Designing an antibody Fv against a VOC domain-containing protein

The surface this antibody covers is a loop rich in glycine and polar residues, together with neighbouring strands and an arginine from a helix. It belongs to a VOC domain-containing protein from Actinomycetes. Nothing here is measured: every structure and every outcome comes from a computed prediction.

Target: MTVTLNHTIVPAADHREAARFFASVMGLEELPPAGRNGHFAPVRVNDTLTLDFMTVTDPEGHHLAFDVDPATFDAILSRIRTAGIPYGNDPTRPDNSRTDHPLCPRGLFFQDETGNLYEVMSPA

Starting Fv: VH: EVQLVESGGGLVQPGGSLRLSCAASGFSISDYDIHWVRQAPGKGLEWVASINDDGDTISYADSVKGRFTISADTSKNTAYLQMNSLRAEDTAVYYCAREEEYEDDDPYYIGYKIDYWGQGTLVTVSS VL: DIQMTQSPSSLSASVGDRVTITCRASQSISKDLAWYQQKPGKAPKLLIYSASTLQSGVPSRFSGSRSGTDFTLTISSLQPEDFATYYCQQNYDDPLTFGQGTKVEIK

Structure prediction before any mutation:
């Protein structure tokens, strides 16, 4: 028996900007606009999962966590540092510039302007 | 007062061209979607084309694809419908209409309503 | 394309009658349905949007309801100014489509 998450909506103040920010940090592919009048900005996470960024009024940020391999973690961290994006090791301290994560050898949290909290976890 | 005023209709031979204008007042077309809807004499309403507020999403009915082009000029607050290769079945009153995007208490629902229409301009395609 | 099947195509009624017009979508359209009134020689006028929400300035005798893909416009007590043609329209997906219309005539 196999159940996989196919897609989910990520709320944003500006869905195109949020999708671009997330995709650029994570090294993922933005897809063409979807939905009536392009109200989804999709980002392909992997072969089975798409995130649909959607502009909503007064968005409440979501917390999403991702498992990545150590090379992917290094690439993400390098892009975060180069861009000057705040990051940290704790959901309440996403700006302390640490990667010693309580649940894995290395992890980090960063936020977009909407307040979505993105967590990246590496086994090494 | 919100108004839409169509112009440019008239008598044209098959294969001819016309350009319709939709002059808006009381609102900016850069904030709304604009639609063209037509009604053949004695018949019902048929959607023709739309352009969104940013001008980057354009849609056409299959019956007019490749022949009609919708556009907008925000500096003149006017939308246009360029109609080429006209056919007898294109004979109709052409309305332009404004569509508002709205939200309700579901943050993931996007609703649409066409709340204002012009009075229409008649296009007659006859040999 | 989403087909909107409207019934009846015409009806005769007297002032004060309760009038019911139905519209069926060929697939789910959520609540994305509008009702319009059109008088001869005039543009359509929006009555109801989102299946049941009354447009500002429209008398409360007009109401809309939904059951699955079946939508209903009701006029609770027909007035002389309500003799017109009524159209439903889905705005769930492109192309936007209308029902064929219901002409409400004086009996």

Numbering runs sequentially along each chain, not by an antibody scheme. At the start, the target's Arg36 is surrounded by heavy-chain Glu99 and Tyr112 and light-chain Asn91 and Leu96, while its Asn37 meets heavy-chain Asp33 and Thr57. Heavy-chain Tyr108 lies against the target's Ile9 and Val56, and Ile110 against its His39 and Met54. Each trial is compared with the parent, the best design so far.

1. Q: What does heavy-chain D33M + P107Y do? A: Predicted affinity decreases. In the parent, Asp33 in CDR-H1 hydrogen-bonds to the target's Asn37, and Pro107 in CDR-H3 grazes its Met54 and Val56. The variant has no reliable pose, so a lost polar bond cannot be told apart from a disturbed loop.

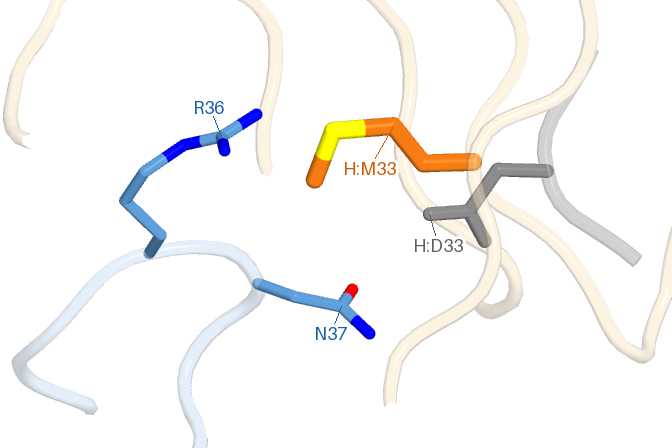
Heavy-chain D33M near Arg36 and Asn37, with the old side chain gray, the new one orange and the target's residues blue. In every panel, a dashed line is a polar contact in that particular model; the text follows the consensus of the predictions, so the two can differ.

2. Q: How does heavy-chain T57Y in CDR-H2 fare? A: It comes out ahead in the prediction and becomes the parent. Threonine rests on the target's Asn37, while tyrosine also covers Pro33 and Gly38. Hydrogen bonds appear from heavy-chain Asn52 to the Asn37 backbone, from Glu99 to Asn37, and from Tyr112 to the target's His39. A flat ring suits exposed proline and glycine, and probably seats the loop for these bonds.

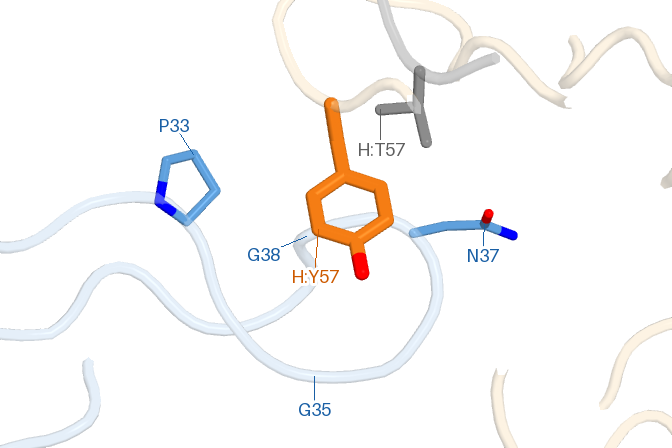
Heavy-chain T57Y with the target's Pro33, Gly35, Asn37 and Gly38.

3. Q: What follows from heavy-chain D56E + I110P? A: Predicted affinity is far lower. The parent's Asp56 forms a salt bridge with the target's Arg16, and Ile110 lies against its His39 and Met54. Glutamate keeps the charge, whereas proline shortens a hydrophobic side chain and constrains CDR-H3. Proline is the likelier cause, but the pair is unseparated and the new pose uncertain.

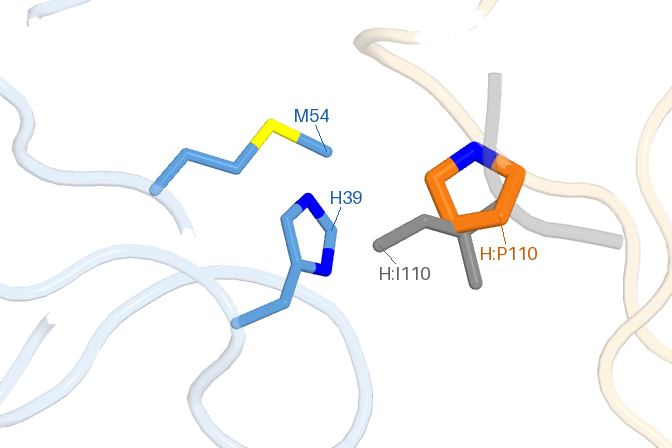
Heavy-chain I110P with the target's His39 and Met54.

4. Q: What about heavy-chain H35W + Y112L? A: The pair comes out behind in the prediction, with no dependable pose. In the parent, His35 only brushes the target's Arg36, while Tyr112 leans on it and hydrogen-bonds to its backbone and to His39. Leucine has neither ring nor hydroxyl, and tryptophan may crowd the site.

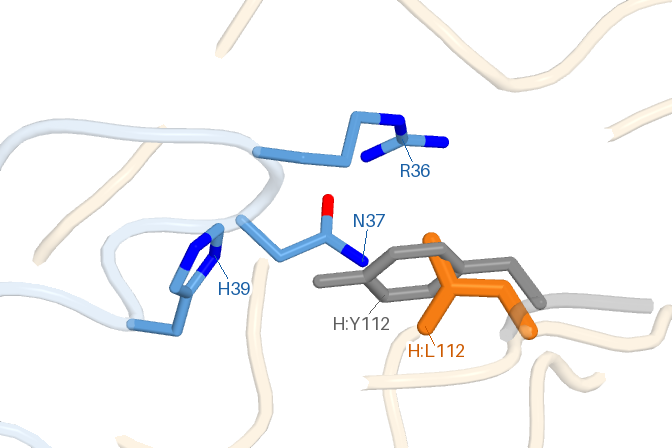
Heavy-chain Y112L with the target's Arg36, Asn37 and His39.

5. Q: How does heavy-chain Y112I do alone? A: Predicted affinity decreases sharply, and the complex cannot be placed with confidence. This time the loss belongs to position 112. Hydrophobic bulk apparently cannot replace a tyrosine that both lies against the target's Arg36 and makes hydrogen bonds.

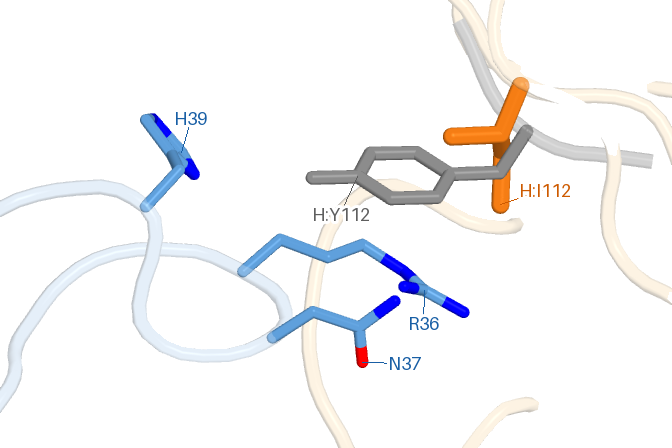
Heavy-chain Y112I with the target's Arg36, Asn37 and His39.

6. Q: What happens with heavy-chain Y57R + light-chain Y92S? A: Predicted affinity is lower. Arg57 keeps the target's Asn37 but gives up Pro33 and Gly38, and the hydrogen bonds gained in trial 2 vanish. Ser92, in CDR-L3, loses a faint touch on the target's Arg36. The missing ring at 57 seems the larger change, though the two are not separated.

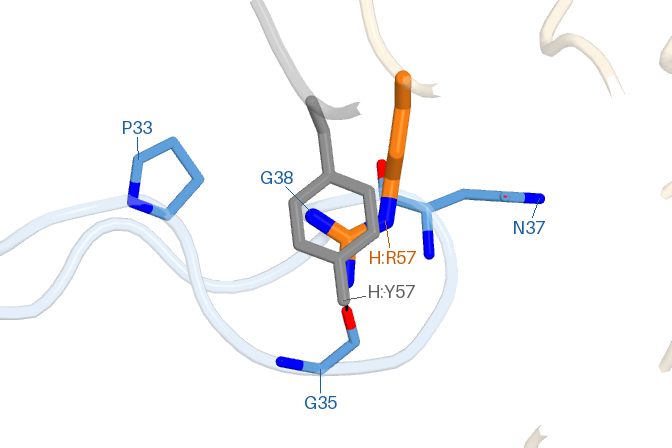
Heavy-chain Y57R with the target's Pro33, Gly35, Asn37 and Gly38.

7. Q: Where does heavy-chain N52S + Y112S land? A: It comes out behind in the prediction. The parent's Asn52 and Tyr112 hydrogen-bond to the backbone of the target's Asn37 and Arg36, respectively. Serine is polar but may be too short for either job; with no trustworthy pose, this remains an inference.

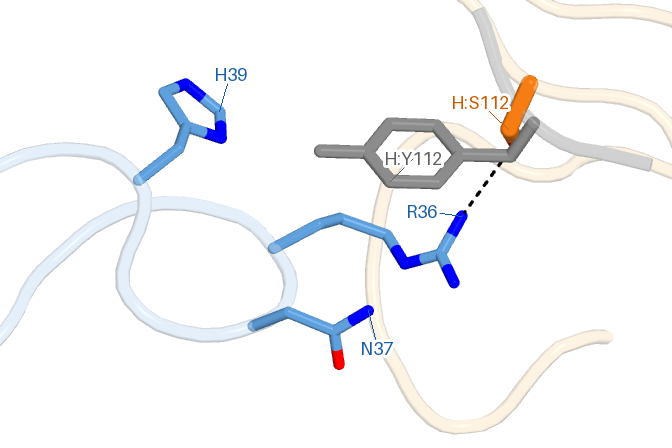
Heavy-chain Y112S with the target's Arg36, Asn37 and His39.

8. Q: What is the effect of light-chain D94E? A: Predicted affinity is about the same, so the parent stays. Asp94 in CDR-L3 forms a salt bridge with the target's Arg36, whereas the longer glutamate only skims Arg36 and Asn37. That bridge seems dispensable, perhaps because heavy-chain Glu99 also pairs with the arginine.

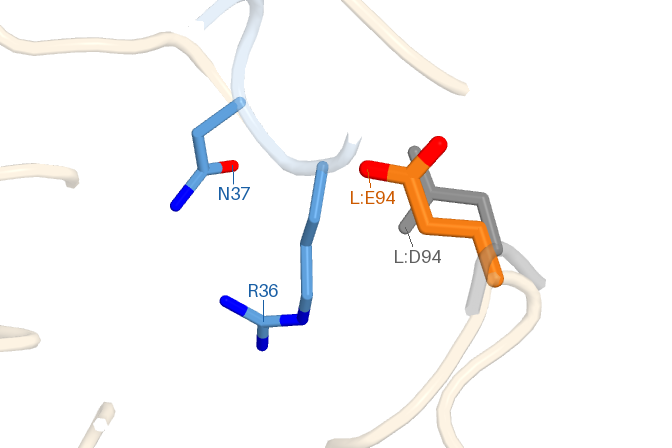
Light-chain D94E with the target's Arg36 and Asn37.

9. Q: And light-chain Y92H? A: The prediction is essentially level, and the substitution is not kept. Either ring makes only glancing contact with the target's Arg36, as suits a position at the rim. Heavy-chain Asn52 adds packing against the target's Asn37, without evident benefit.

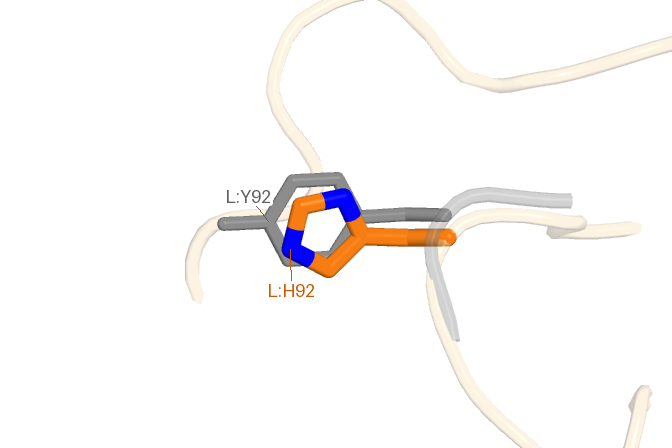
Light-chain Y92H, with no target residue close enough to be drawn.

10. Q: What comes of heavy-chain D54N + light-chain Y92W? A: Predicted affinity hardly moves, and the parent stays. At 54 in CDR-H2, a salt bridge with the target's Arg16 becomes neutral packing. Trp92 remains marginal to the target's Arg36, and light-chain Asp94 loses its bridge there. Neither bridge looks essential, unless opposing effects cancel.

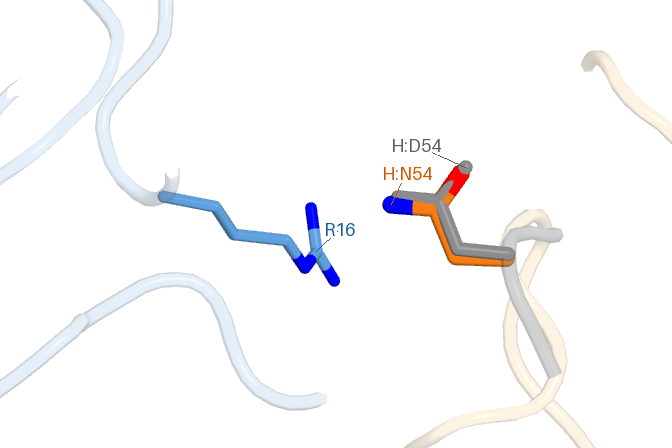
Heavy-chain D54N with the target's Arg16.

11. Q: How does heavy-chain Y57I + light-chain D93W compare? A: Predicted affinity decreases. Ile57 merely grazes the target's Arg16 and Asn37, and the hydrogen bonds from trial 2 disappear again. Trp93 reaches the target's Ala34, Gly35 and Phe40, where aspartate only brushed Arg36. That new contact apparently does not make up for the losses.

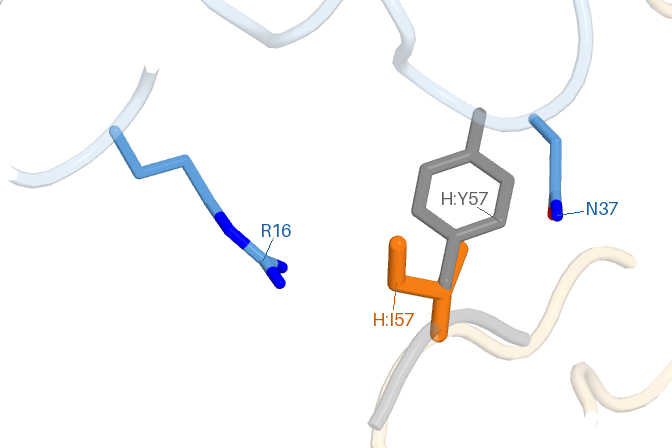
Heavy-chain Y57I with the target's Arg16 and Asn37, the old binder laid onto the new pose.

12. Q: What does heavy-chain D33H + D56Q bring? A: Predicted affinity is higher, and this pair is carried forward. His33 rests against the target's Asn37 in place of a hydrogen bond, and heavy-chain Asn52 now packs there too. Gln56 lies along the target's Arg16 without a salt bridge. A snugger fit around Asn37 may explain the gain, but neither substitution is isolated.

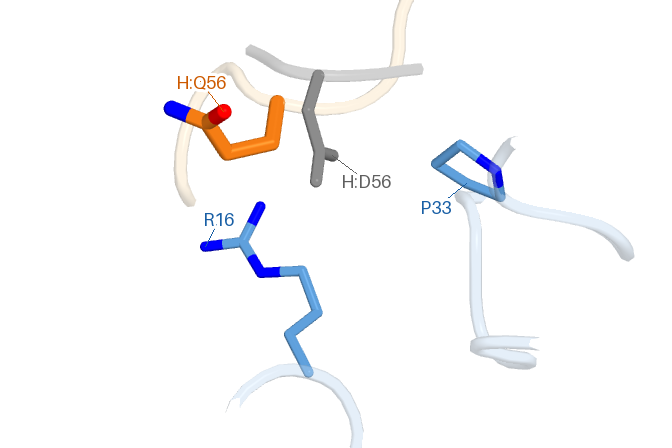
Heavy-chain D56Q with the target's Arg16 and Pro33.

13. Q: What happens with heavy-chain Q56D + light-chain N91T? A: Predicted affinity increases, giving a new parent. The restored Asp56 regains its bridge to the target's Arg16 and touches Pro33. Heavy-chain Asp54 adds packing with Arg16, and Tyr57 extends to the target's Gly35. Thr91 keeps the backbone hydrogen bond to the target's Arg36. Charge pairing plausibly helps, though threonine may contribute.

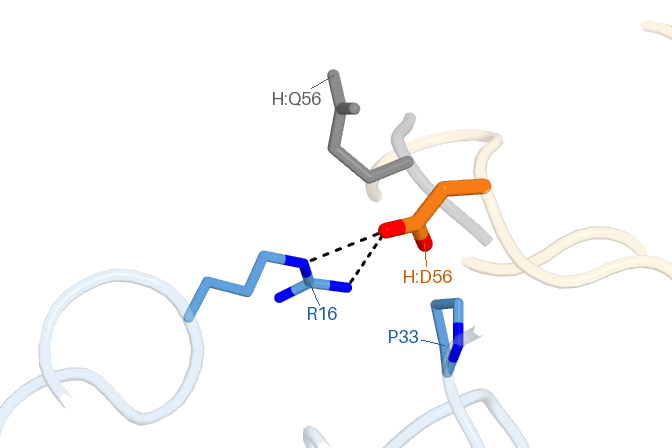
Heavy-chain Q56D with the target's Arg16 and Pro33.

14. Q: How does heavy-chain D54N + E100S turn out? A: It comes out ahead in the prediction and is kept. Asn54 stays against the target's Arg16 but loses the salt bridge, and position 100 in CDR-H3 has no lasting target contact before or after. The contacts do not explain the gain, and D54N was also part of a level result in trial 10.

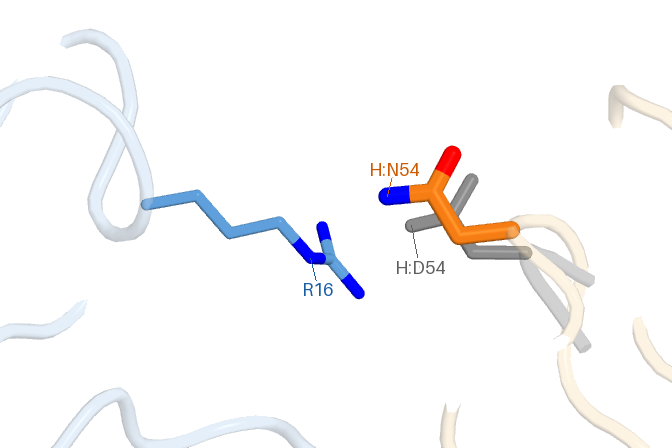
Heavy-chain D54N with the target's Arg16.

15. Q: What about heavy-chain H33Q + H35D? A: Predicted affinity is much lower. Gln33 still meets the target's Asn37, but Asp35 loses histidine's slight contact with Arg36, and light-chain Thr91 loses its backbone bond to that arginine. A charge tucked near the junction of the two chains may disturb the pocket, though Gln33 could share the blame.

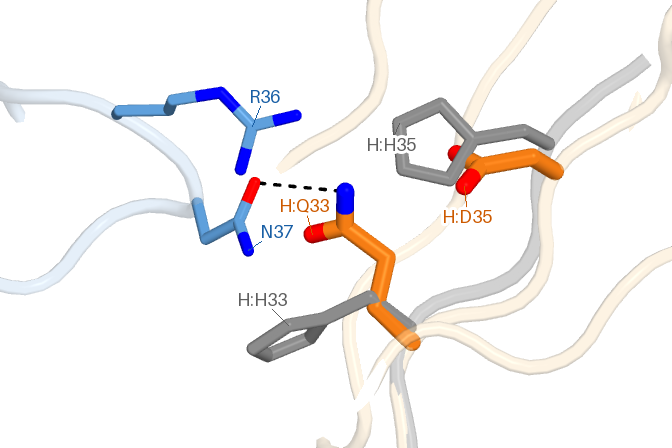
Heavy-chain H33Q + H35D with the target's Arg36 and Asn37.

16. Q: What results from heavy-chain Y112N + light-chain T91L? A: The variant comes out behind in the prediction. Tyr112 lies against the target's Arg36 and Asn37 and bonds to the Arg36 backbone; asparagine scarcely reaches either. Light-chain Asp94 slips from salt bridge to simple contact, while heavy-chain Glu103 gains packing with the target's Thr57. Leu91 preserves its backbone bond, so suspicion falls on the lost tyrosine.

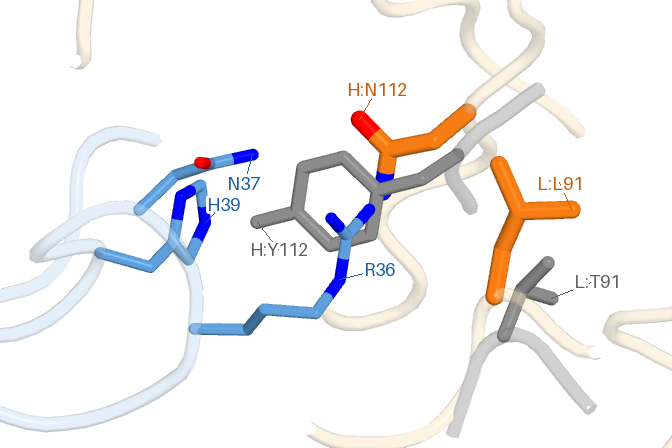
Heavy-chain Y112N + light-chain T91L with the target's Arg36, Asn37 and His39.

17. Q: How does heavy-chain Y57L fare? A: Predicted affinity decreases steeply. Leucine retains the target's Asn37 but leaves Pro33, Gly35 and Gly38 uncovered. Heavy-chain Asn52 and Glu99 lose their hydrogen bonds to Asn37, and a new one from Glu101 does not compensate. This lone substitution suggests that tyrosine's broad ring matters more than hydrophobicity itself.

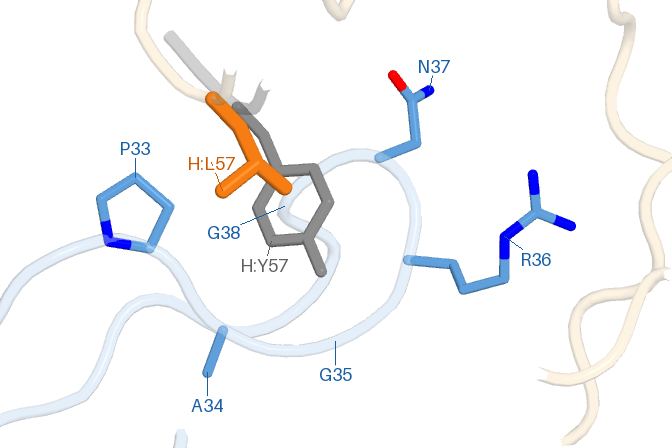
Heavy-chain Y57L with the target's loop from Pro33 to Gly38.

The best design is that of trial 14, carrying heavy-chain D33H + D54N + T57Y + E100S and light-chain N91T. Its predicted affinity is far higher than at the start, and its interface is modelled with confidence.

Final Fv: VH: EVQLVESGGGLVQPGGSLRLSCAASGFSISDYHIHWVRQAPGKGLEWVASINDNGDYISYADSVKGRFTISADTSKNTAYLQMNSLRAEDTAVYYCARESEYEDDDPYYIGYKIDYWGQGTLVTVSS VL: DIQMTQSPSSLSASVGDRVTITCRASQSISKDLAWYQQKPGKAPKLLIYSASTLQSGVPSRFSGSRSGTDFTLTISSLQPEDFATYYCQQTYDDPLTFGQGTKVEIK

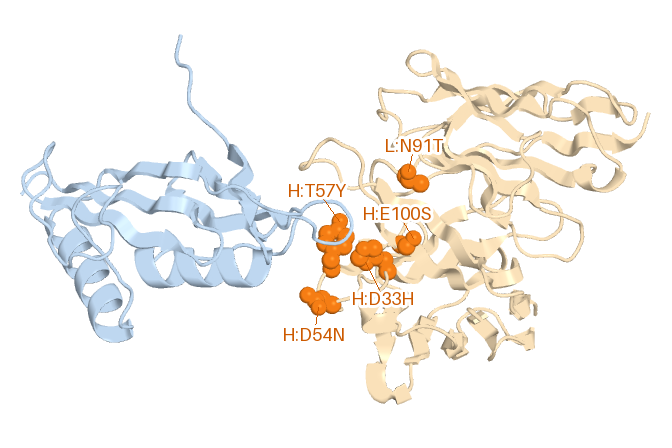
The whole final complex, with the target pale blue, the binder pale orange and the side chains that differ from the start as orange spheres.

What does this target want? The predictions favor a close grip on its loop from Pro33 to Gly38, above all through tyrosines at heavy-chain 57, spread across the loop, and 112, against Arg36 and its backbone. Around the target's Arg36 and Asn37, the favored design places an acid at heavy-chain 99, an amide at 52, histidine at 33 and a backbone hydrogen bond from light-chain 91. It pairs the target's Arg16 with aspartate at heavy-chain 56, while 54 can be neutral. Heavy-chain Tyr108 and Ile110 supply hydrophobic cover for the strands, although their separate contributions are untested.

Light-chain 92 and 94 tolerate the substitutions that keep a ring or an acid, respectively. The predictions argue against replacing either key tyrosine with an aliphatic, small polar or basic side chain of the kinds tried. From paired substitutions only, they also caution against proline at heavy-chain 110 and tryptophan or aspartate at heavy-chain 35.